Substitutions in a nanobody against an archaeal UPF0235 protein

The target was UPF0235 protein C4K48_09130, from a Thorarchaeota archaeon.

Target sequence: MEAVDILIDMSEKSIWENERGTFIKVIVRPNSRSKEFVSEMTPEAVHLNLTGPAREGKANTELVKRMAKTLGVTTGTITMVAGHRSREKTLLVTDITREVVIQKLSEAI

Starting nanobody, numbered sequentially along the chain: QVQLQESGGGLVQAGGSLRLSCAASGSISSNHRVGWYRQAPGKQREFVAISIGSFITYAGSVKGRFTISRDNAKNTVYLQMNSLEPEDTAVYYCNVRVSRQDYWGQGTQVTVSA

This is the structural model for those sequences.
């Protein structure tokens, strides 16, 4: 067998697509001193830094705004479908494919 | 500083296959983003395939036909291109991102005749 490794995409748990759009499972780190929004992409979740506190809708508003900017979409295309009060959240983004989401997030790391 | 050199391009008939190689002068780890992009005459450079960590993604137009792979021991990235179509005709560029700096090869021409 050749020593060349065929790469297998093991990330469908964190970013997946269906007829509604592309879903992104994220883990947020509130109160971060880091200016970098996307800190890591793993098979289980995309890790994000937020500057605001974990409480109130402010962290969720910051998340949606920065995700929209990163993906090049409007905030209206992003819906939080799970995890409103959790660090582990699921976002639905319409009008964007899984392939483009992965591309845009990888460019932000 | 990383230098990249693509090879493996050429002329092929539709339905055929080519394997592109990209040799890097420095070490490539699985954490580095590696990718292939292409530019057809008169068009913007477009993404073809990206690998970073455990993530792999393909442009929709090539998914199922193209496969990115790498041999980190040889510091080499590959693109296997199957079921080639005339619309795949372009200059193909290798890309590696190290320490937030993108490095690009000079490109290799792929021409697919009907």
């Amino acid at each position: 067998m050749e020593a060349v490794d065929i790469l297998i995409d093991m990330s469908e748990k964190s970013i997946w697509e269906n007829e509604r759009g592309t879903f992104i499972k994220v883990i947020v780190r509130p109160n971060s001193r880091s200016k970098e929004f996307v800190s890591e992409m793993t098979p289980e979740a995309v890790h994000l830094n937020l500057t605001g506190p974990a409480r109130e809708g402010k962290a969720n508003t910051e998340l949606v705004k920065r995700m929209a900017k990163t993906l090049g979409v409007t905030t209206g295309t992003i819906t939080m479908v799970a995890g409103h009060r959790s660090r582990e959240k699921t976002l639905l983004v319409t009008d964007i494919t899984r392939e483009v989401v992965i591309q845009k997030l990888s460019e932000a790391i | 500083q990383v230098q990249l050199q693509e090879s493996g391009g050429g002329l092929v008939q539709a339905g055929g296959s080519l394997r592109l190689s990209c040799a890097a002068s420095g070490s490539i780890s699985s954490n580095h983003r590696v990718g292939w992009y292409r530019q057809a005459p008169g068009k913007q450079r477009e993404f073809v395939a990206i690998s970073i960590g455990s993530f792999i993604t393909y442009a929709g137009s090539v998914k199922g036909r193209f496969t990115i792979s790498r041999d980190n021991a040889k510091n080499t990235v590959y693109l296997q291109m199957n079921s080639l179509e005339p619309e795949d005709t372009a200059v193909y560029y290798c890309n590696v991102r190290v320490s937030r700096q993108d490095y690009w090869g000079q490109g290799t021409q792929v021409t697919v005749s009907a």

All structures and binding effects described here were computed, not measured.

The first step made S54W/T57R/Y58H in the binder's CDR2. The starting design had no reliable pose, so the old residues had no assignable contacts. Against this parent sequence, the variant was predicted to lose on binding. Its pose was also uncertain, and no single substitution could be blamed.

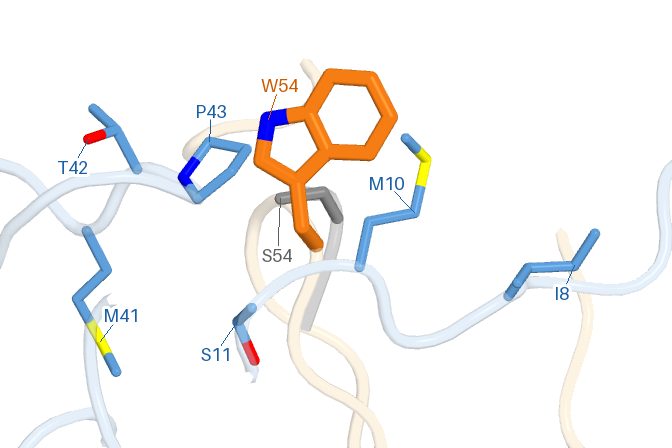
S54W near target M10, S11 and M41 to P43, with the old side chain gray, the new one orange and target residues blue. Only one of the repeated predictions is pictured each time, with dashes for its possible hydrogen bonds; some don't hold up in repeat predictions, and the text doesn't count them.

Step 2 made I50L/F55H, at two CDR2 positions whose contacts were likewise unknown. The variant lost predicted affinity. Histidine is more polar than phenylalanine, but without a dependable pose the cause remained open.

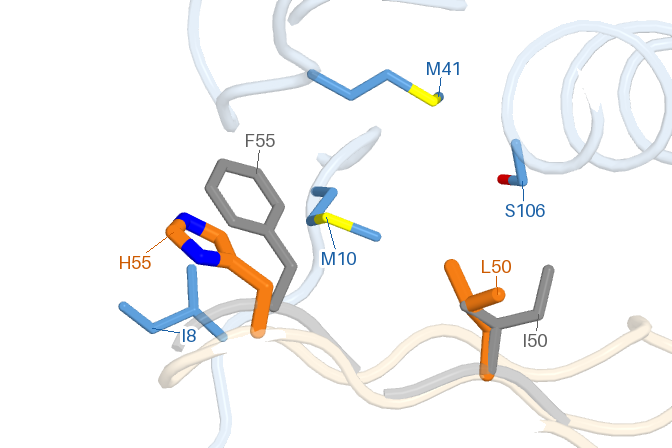
F55H/I50L near target I8, M10, M41 and S106, with the old binder overlaid on the new pose.

Step 3 tried R33Y in CDR1, where the arginine had no known partner. The variant was dropped, with weaker computed binding. It too lacked a clear pose, but this isolated substitution suggested that arginine suited the position better than an aromatic ring.

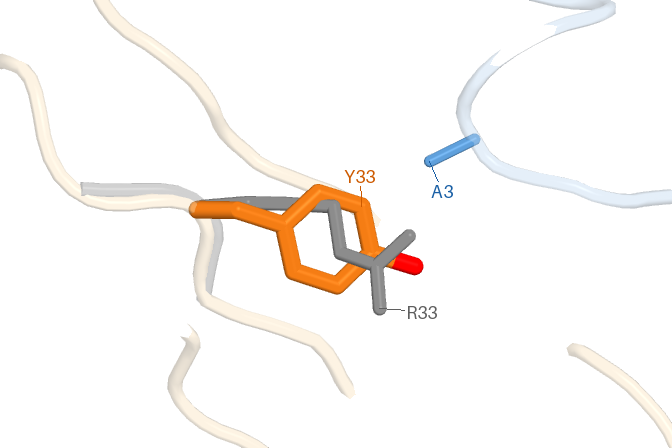
R33Y near target A3, with the old binder overlaid on the new pose.

Step 4 made R33V/S54Y/R97Y, one substitution in each CDR, still without contacts to go on. Predicted binding was impaired. The variant gave up two positive charges and added two bulky rings, and no pose emerged to show which mattered.

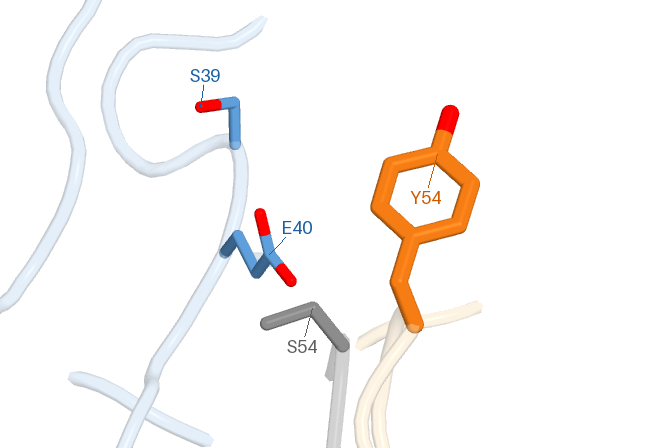
S54Y near target S39 and E40, with the old binder overlaid on the new pose.

Step 5 introduced I56T in CDR2, where the isoleucine's contacts were undefined. The modelled binder held the target about as tightly as before. Its placement stayed uncertain, and the parent sequence was retained.

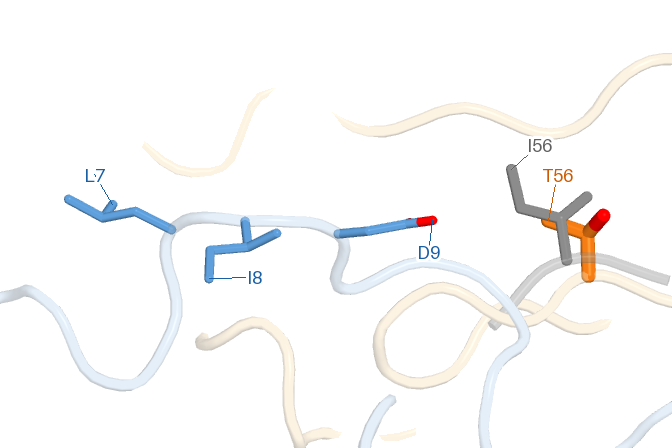
I56T beside target L7, I8 and D9.

Step 6 tested F55M at the neighboring, equally unplaced phenylalanine. The prediction was a tie on binding, so the substitution was not kept. A credible pose did appear, with methionine against target S11, I15 and M41, hinting at a site for a hydrophobic side chain.

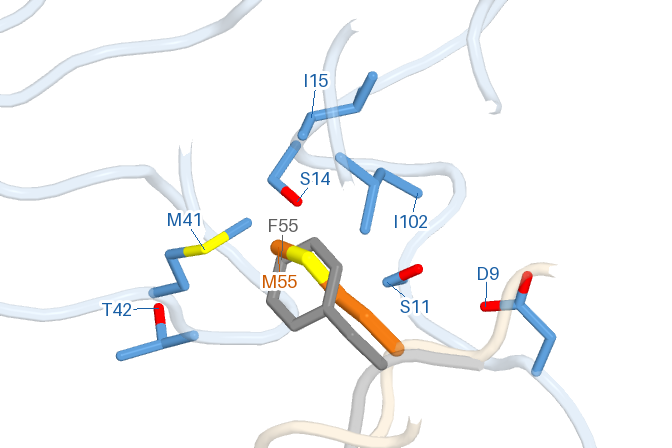
F55M among target S11, I15, M41 and I102.

Step 7 made Y58H alone, at a tyrosine with no established contacts. The variant gained predicted affinity and became the parent sequence. It had a defined pose, although histidine only grazed target L7 and R98. The smaller ring may have let CDR2 settle against the target. In hindsight, S54W or T57R probably caused the loss in step 1.

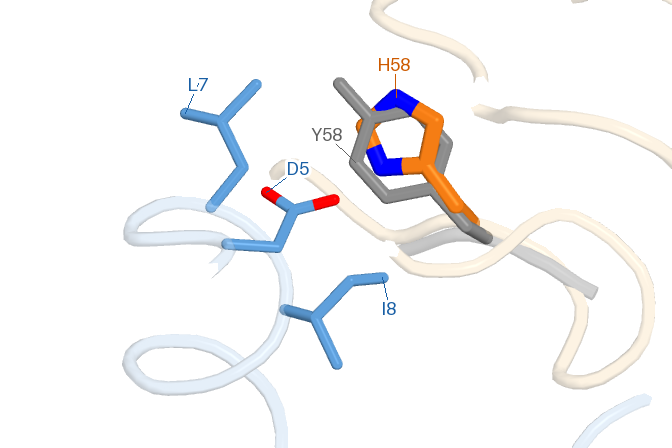
Y58H near target D5, L7 and I8, with the old binder overlaid on the new pose.

Step 8 combined T57S/H58M in CDR2 with R100K in CDR3. Binder T57 had hydrogen-bonded to target S11 and R98 and rested on I102, H58 had made its light contacts, and R100 had bonded to the backbone of target A108. The variant was a keeper, predicted to bind far better, and all three substitutions were carried forward.

S57 retained only the contact with target I102, while M58 lay against target D9 and formed a backbone hydrogen bond to it. K100 kept the A108 bond, added a salt bridge with target E36 and leaned on I109. Elsewhere, binder Y37 gained packing and a hydrogen bond with target Q103, and binder I50 reached I102. The gain plausibly came from this broader interface, with no substitution separately creditable.

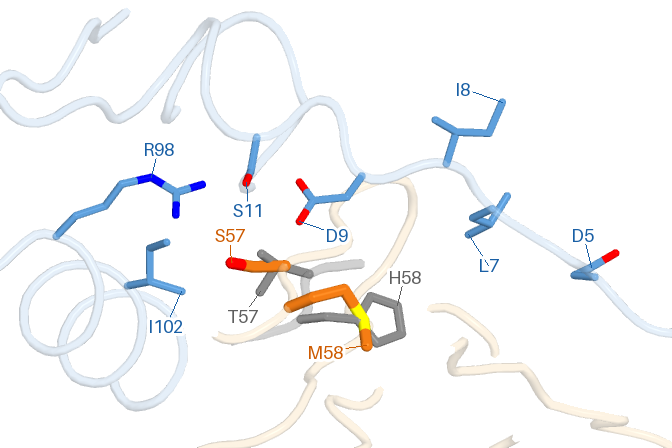
T57S/H58M near target D9, S11, R98 and I102.

Step 9 made R33V/M58H/R97K. Binder R33 had packed against and hydrogen-bonded to target S106, M58 had engaged D9, and R97 in CDR3 had lain along target E107, bonding to its backbone. Computed binding was impaired. V33 and K97 barely reached the target, and H58 kept only the backbone bond. Binder I56 and S57 lost their packing, while I52 and S54 picked up target M41 and P43. Losing both arginines' hydrogen bonds was a plausible cost.

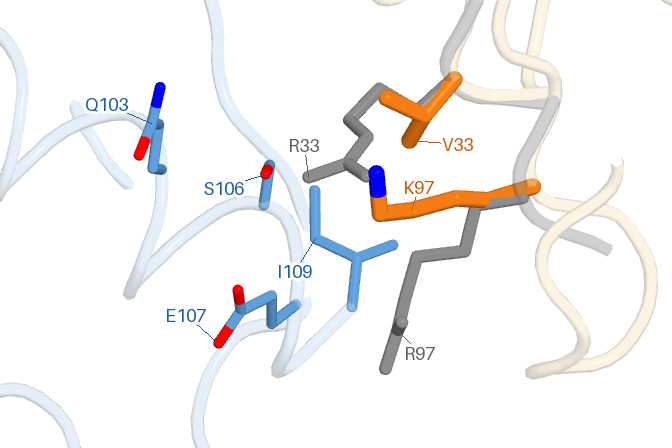
R97K/R33V near target Q103, S106, E107 and I109.

Step 10 made only R33V/M58H, again replacing the partners of target S106 and D9. The binder was predicted to hold on more loosely than the parent sequence. V33 just brushed S106, H58 just brushed D9 and R98, and binder S57 left target I102. New contacts from binder I52 to target M41 and from the I56 backbone to target M10 evidently did not compensate. R97K was therefore not required for a loss.

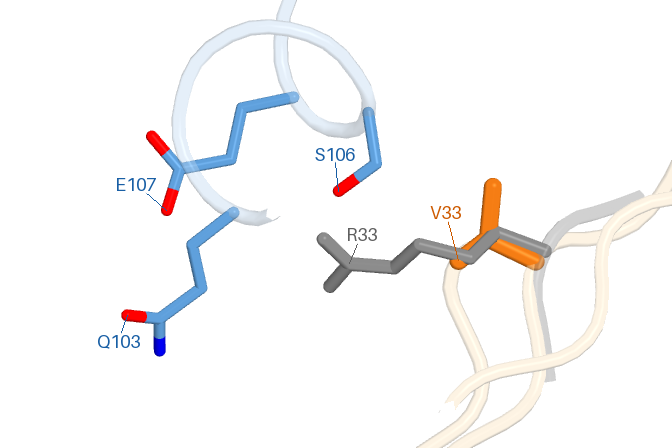
R33V near target Q103, S106 and E107.

Step 11 tried F55Y. The phenylalanine had nestled among target S11, I15, M41, T42 and I102. The variant was predicted to lose heavily on binding, and no reliable pose remained. Tyrosine adds only a hydroxyl, so this partly hydrophobic site probably lacked room or a bonding partner for it.

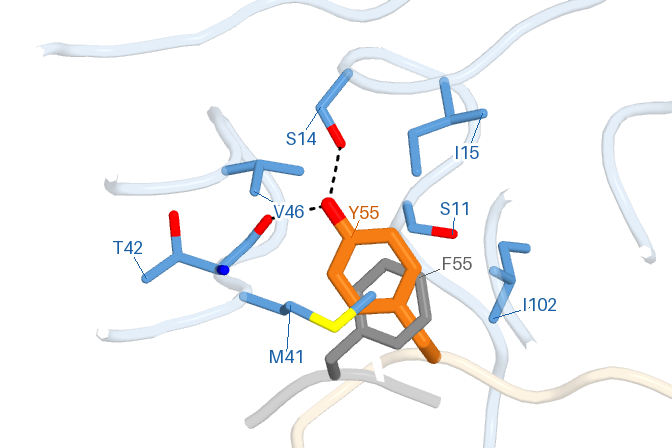
F55Y among target S11, I15, M41, T42 and I102.

Step 12 made S57R, replacing a small residue that lay against target I102. The variant lost much of its predicted affinity, along with a defined pose. A long cationic side chain may have crowded this spot and been repelled by target R98.

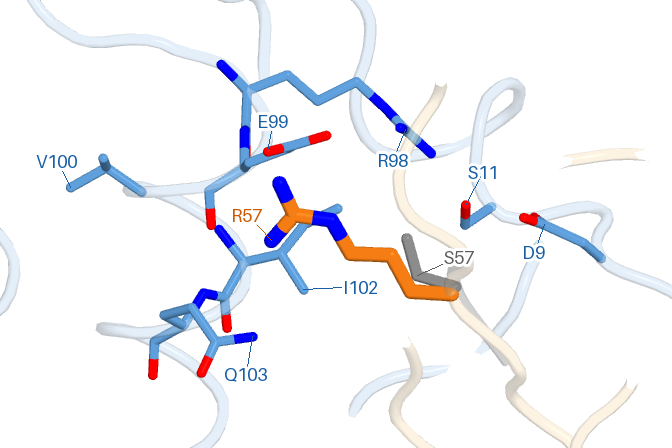
S57R near target D9, S11, R98 and I102, with the variant overlaid on the earlier pose.

Step 13 made S57G/M58H, where serine had touched target I102 and methionine had engaged D9. The variant was predicted to bind better and became the parent sequence. G57 only skimmed target D9 and S11, but H58 now formed backbone hydrogen bonds with D9 and R98, plus a side-chain bond and packing with D9. Binder Y37 lost its hold on target Q103.

M58H had also appeared in the losses of steps 9 and 10, beside serine and together with R33V. Glycine may have given histidine room to settle, or R33V may have caused those losses, and both could be true.

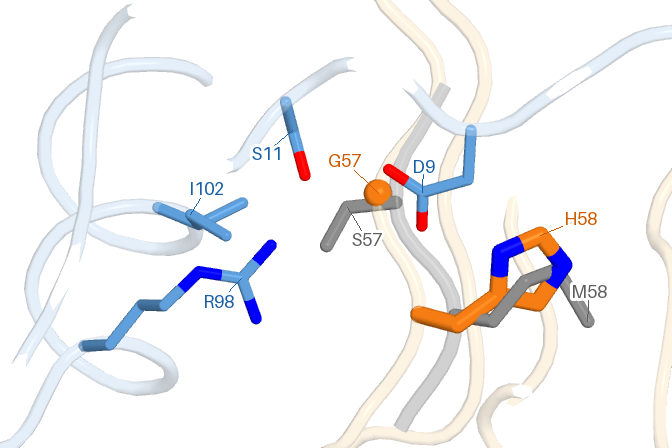
M58H/S57G near target D9, S11, R98 and I102.

Step 14 made R33N/I52H/A59R. Binder R33 had bonded to target S106, and in CDR2, I52 had rested on target I109 while A59 grazed E99. Predicted binding was severely impaired, and the pose became uncertain. Shortening the arginine, making a hydrophobic contact polar or adding bulk at 59 could each have contributed.

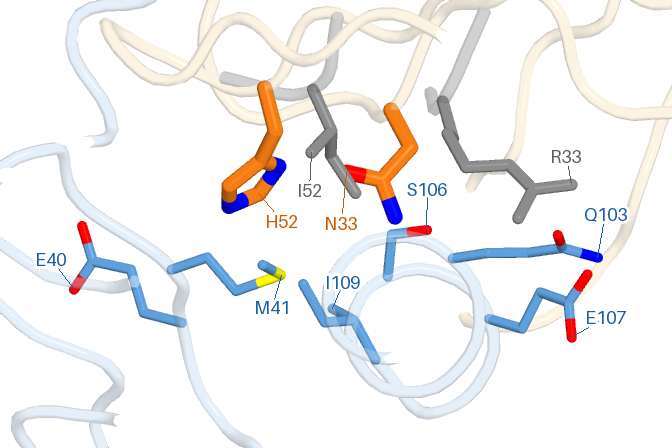
R33N/I52H near target M41, S106, E107 and I109.

Step 15 tested S54L, at a serine in slight contact with target M41, T42 and P43. The modelled binder held on far more loosely. Leucine packed against P43, and binder I56 gained a backbone bond to target S11, but I56 lost its packing on target D9 and H58 lost both hydrogen bonds to it. The larger side chain seemed to shift CDR2, trading a valuable anchor for a minor contact.

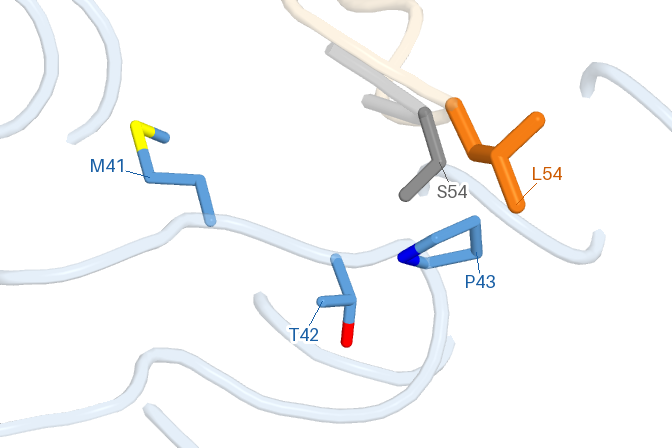
S54L beside target M41, T42 and P43.

Step 16 made I52N/R97Y, replacing the partners of target I109 and E107. Against the parent sequence, the variant was predicted to lose by a wide margin, and it had no trustworthy pose. Asparagine is a poor match for an isoleucine surface, and tyrosine lacks arginine's charge, though the two effects could not be separated.

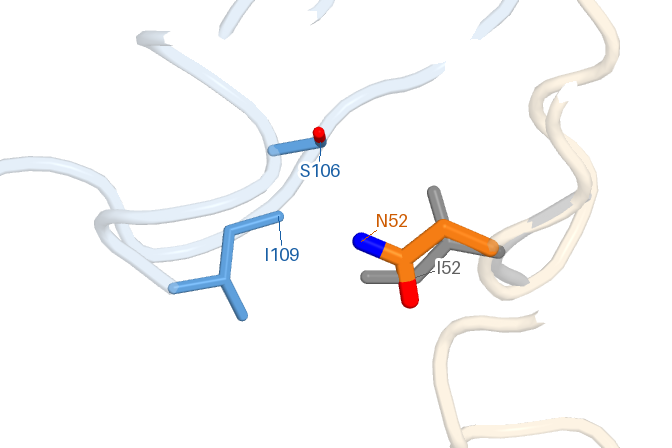
I52N near target S106 and I109, with the variant overlaid on the earlier pose.

Step 17 made I56L/R97G. Binder I56 had packed against target L7 and D9, and R97 had bonded to the E107 backbone. Computed affinity fell sharply. Leucine kept that packing and added a backbone bond to target S11, whereas glycine made no lasting contact. Binder R33 also lost its bond to target S106, and I50 left I102. Removing R97 was the likelier cause, though it was not tested alone.

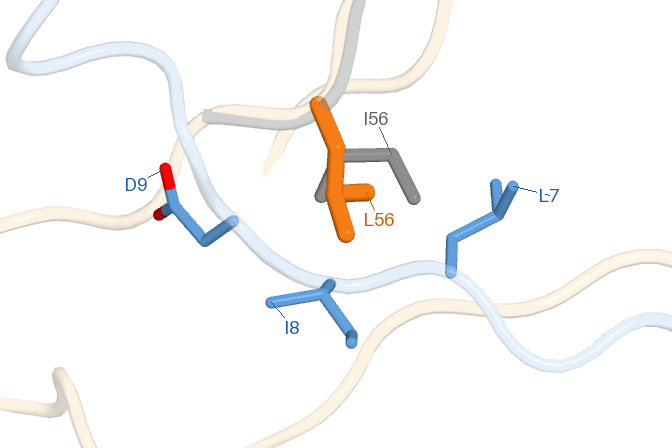
I56L beside target L7, I8 and D9.

Step 18 made R33P/G57D/H58Y. Binder R33 had bonded to target S106, G57 had sat lightly by D9 and S11, and H58 had bonded to D9 and R98. The variant was dropped, predicted to bind far worse, with no clear pose. Proline could not replace arginine's hydrogen bond, aspartate may have been repelled by target D9, and tyrosine reversed an earlier gain.

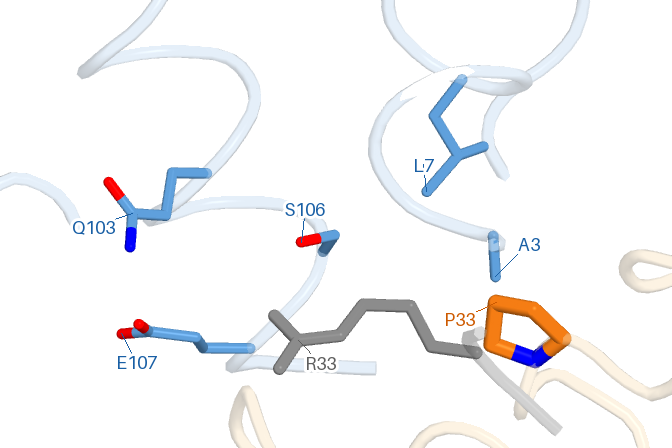
R33P near target Q103, S106 and E107.

The best design overall came from step 13. It differed from the start by T57G/Y58H/R100K, had a confidently modelled interface and was predicted to bind far better.

Final nanobody sequence: QVQLQESGGGLVQAGGSLRLSCAASGSISSNHRVGWYRQAPGKQREFVAISIGSFIGHAGSVKGRFTISRDNAKNTVYLQMNSLEPEDTAVYYCNVRVSKQDYWGQGTQVTVSA

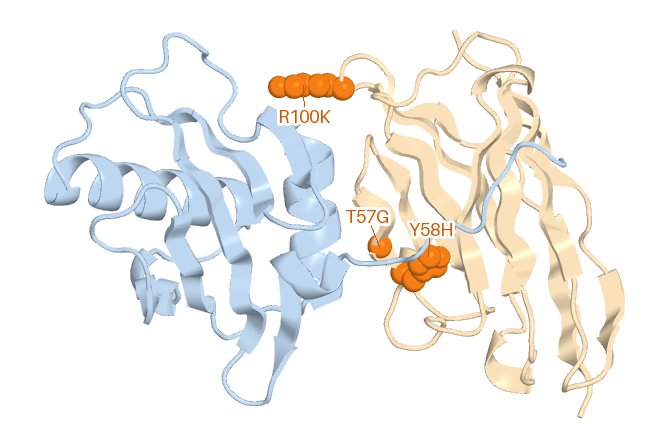
The final complex, with the target pale blue, the binder pale orange and side chains that differ from the start as orange spheres.

For this target, the predictions favor an interface centered on CDR2. Binder F55 fills the site formed by target S11, I15, M41, T42 and I102, with hydrophobic I50, I52 and I56 covering target I102, I109 and L7 respectively. Small residues suit positions 54 and 57, and histidine at 58, beside glycine, bonds to target D9 and R98.

Around this core, the predictions favor long basic side chains: binder R33 at target S106, R97 at the E107 backbone and K100 at E36. Every variant replacing R33 or R97 had weaker predicted binding, though most carried other substitutions. The framework adds F47 against target E99 and Q103, a G60 backbone bond to E99, and a K63 salt bridge with E12, albeit close to the like-charged target R98. The predictions argue most clearly against a hydroxyl on the ring at 55 and bulk at 54 or 57, and more tentatively against polar residues at 52 and tyrosine at 58.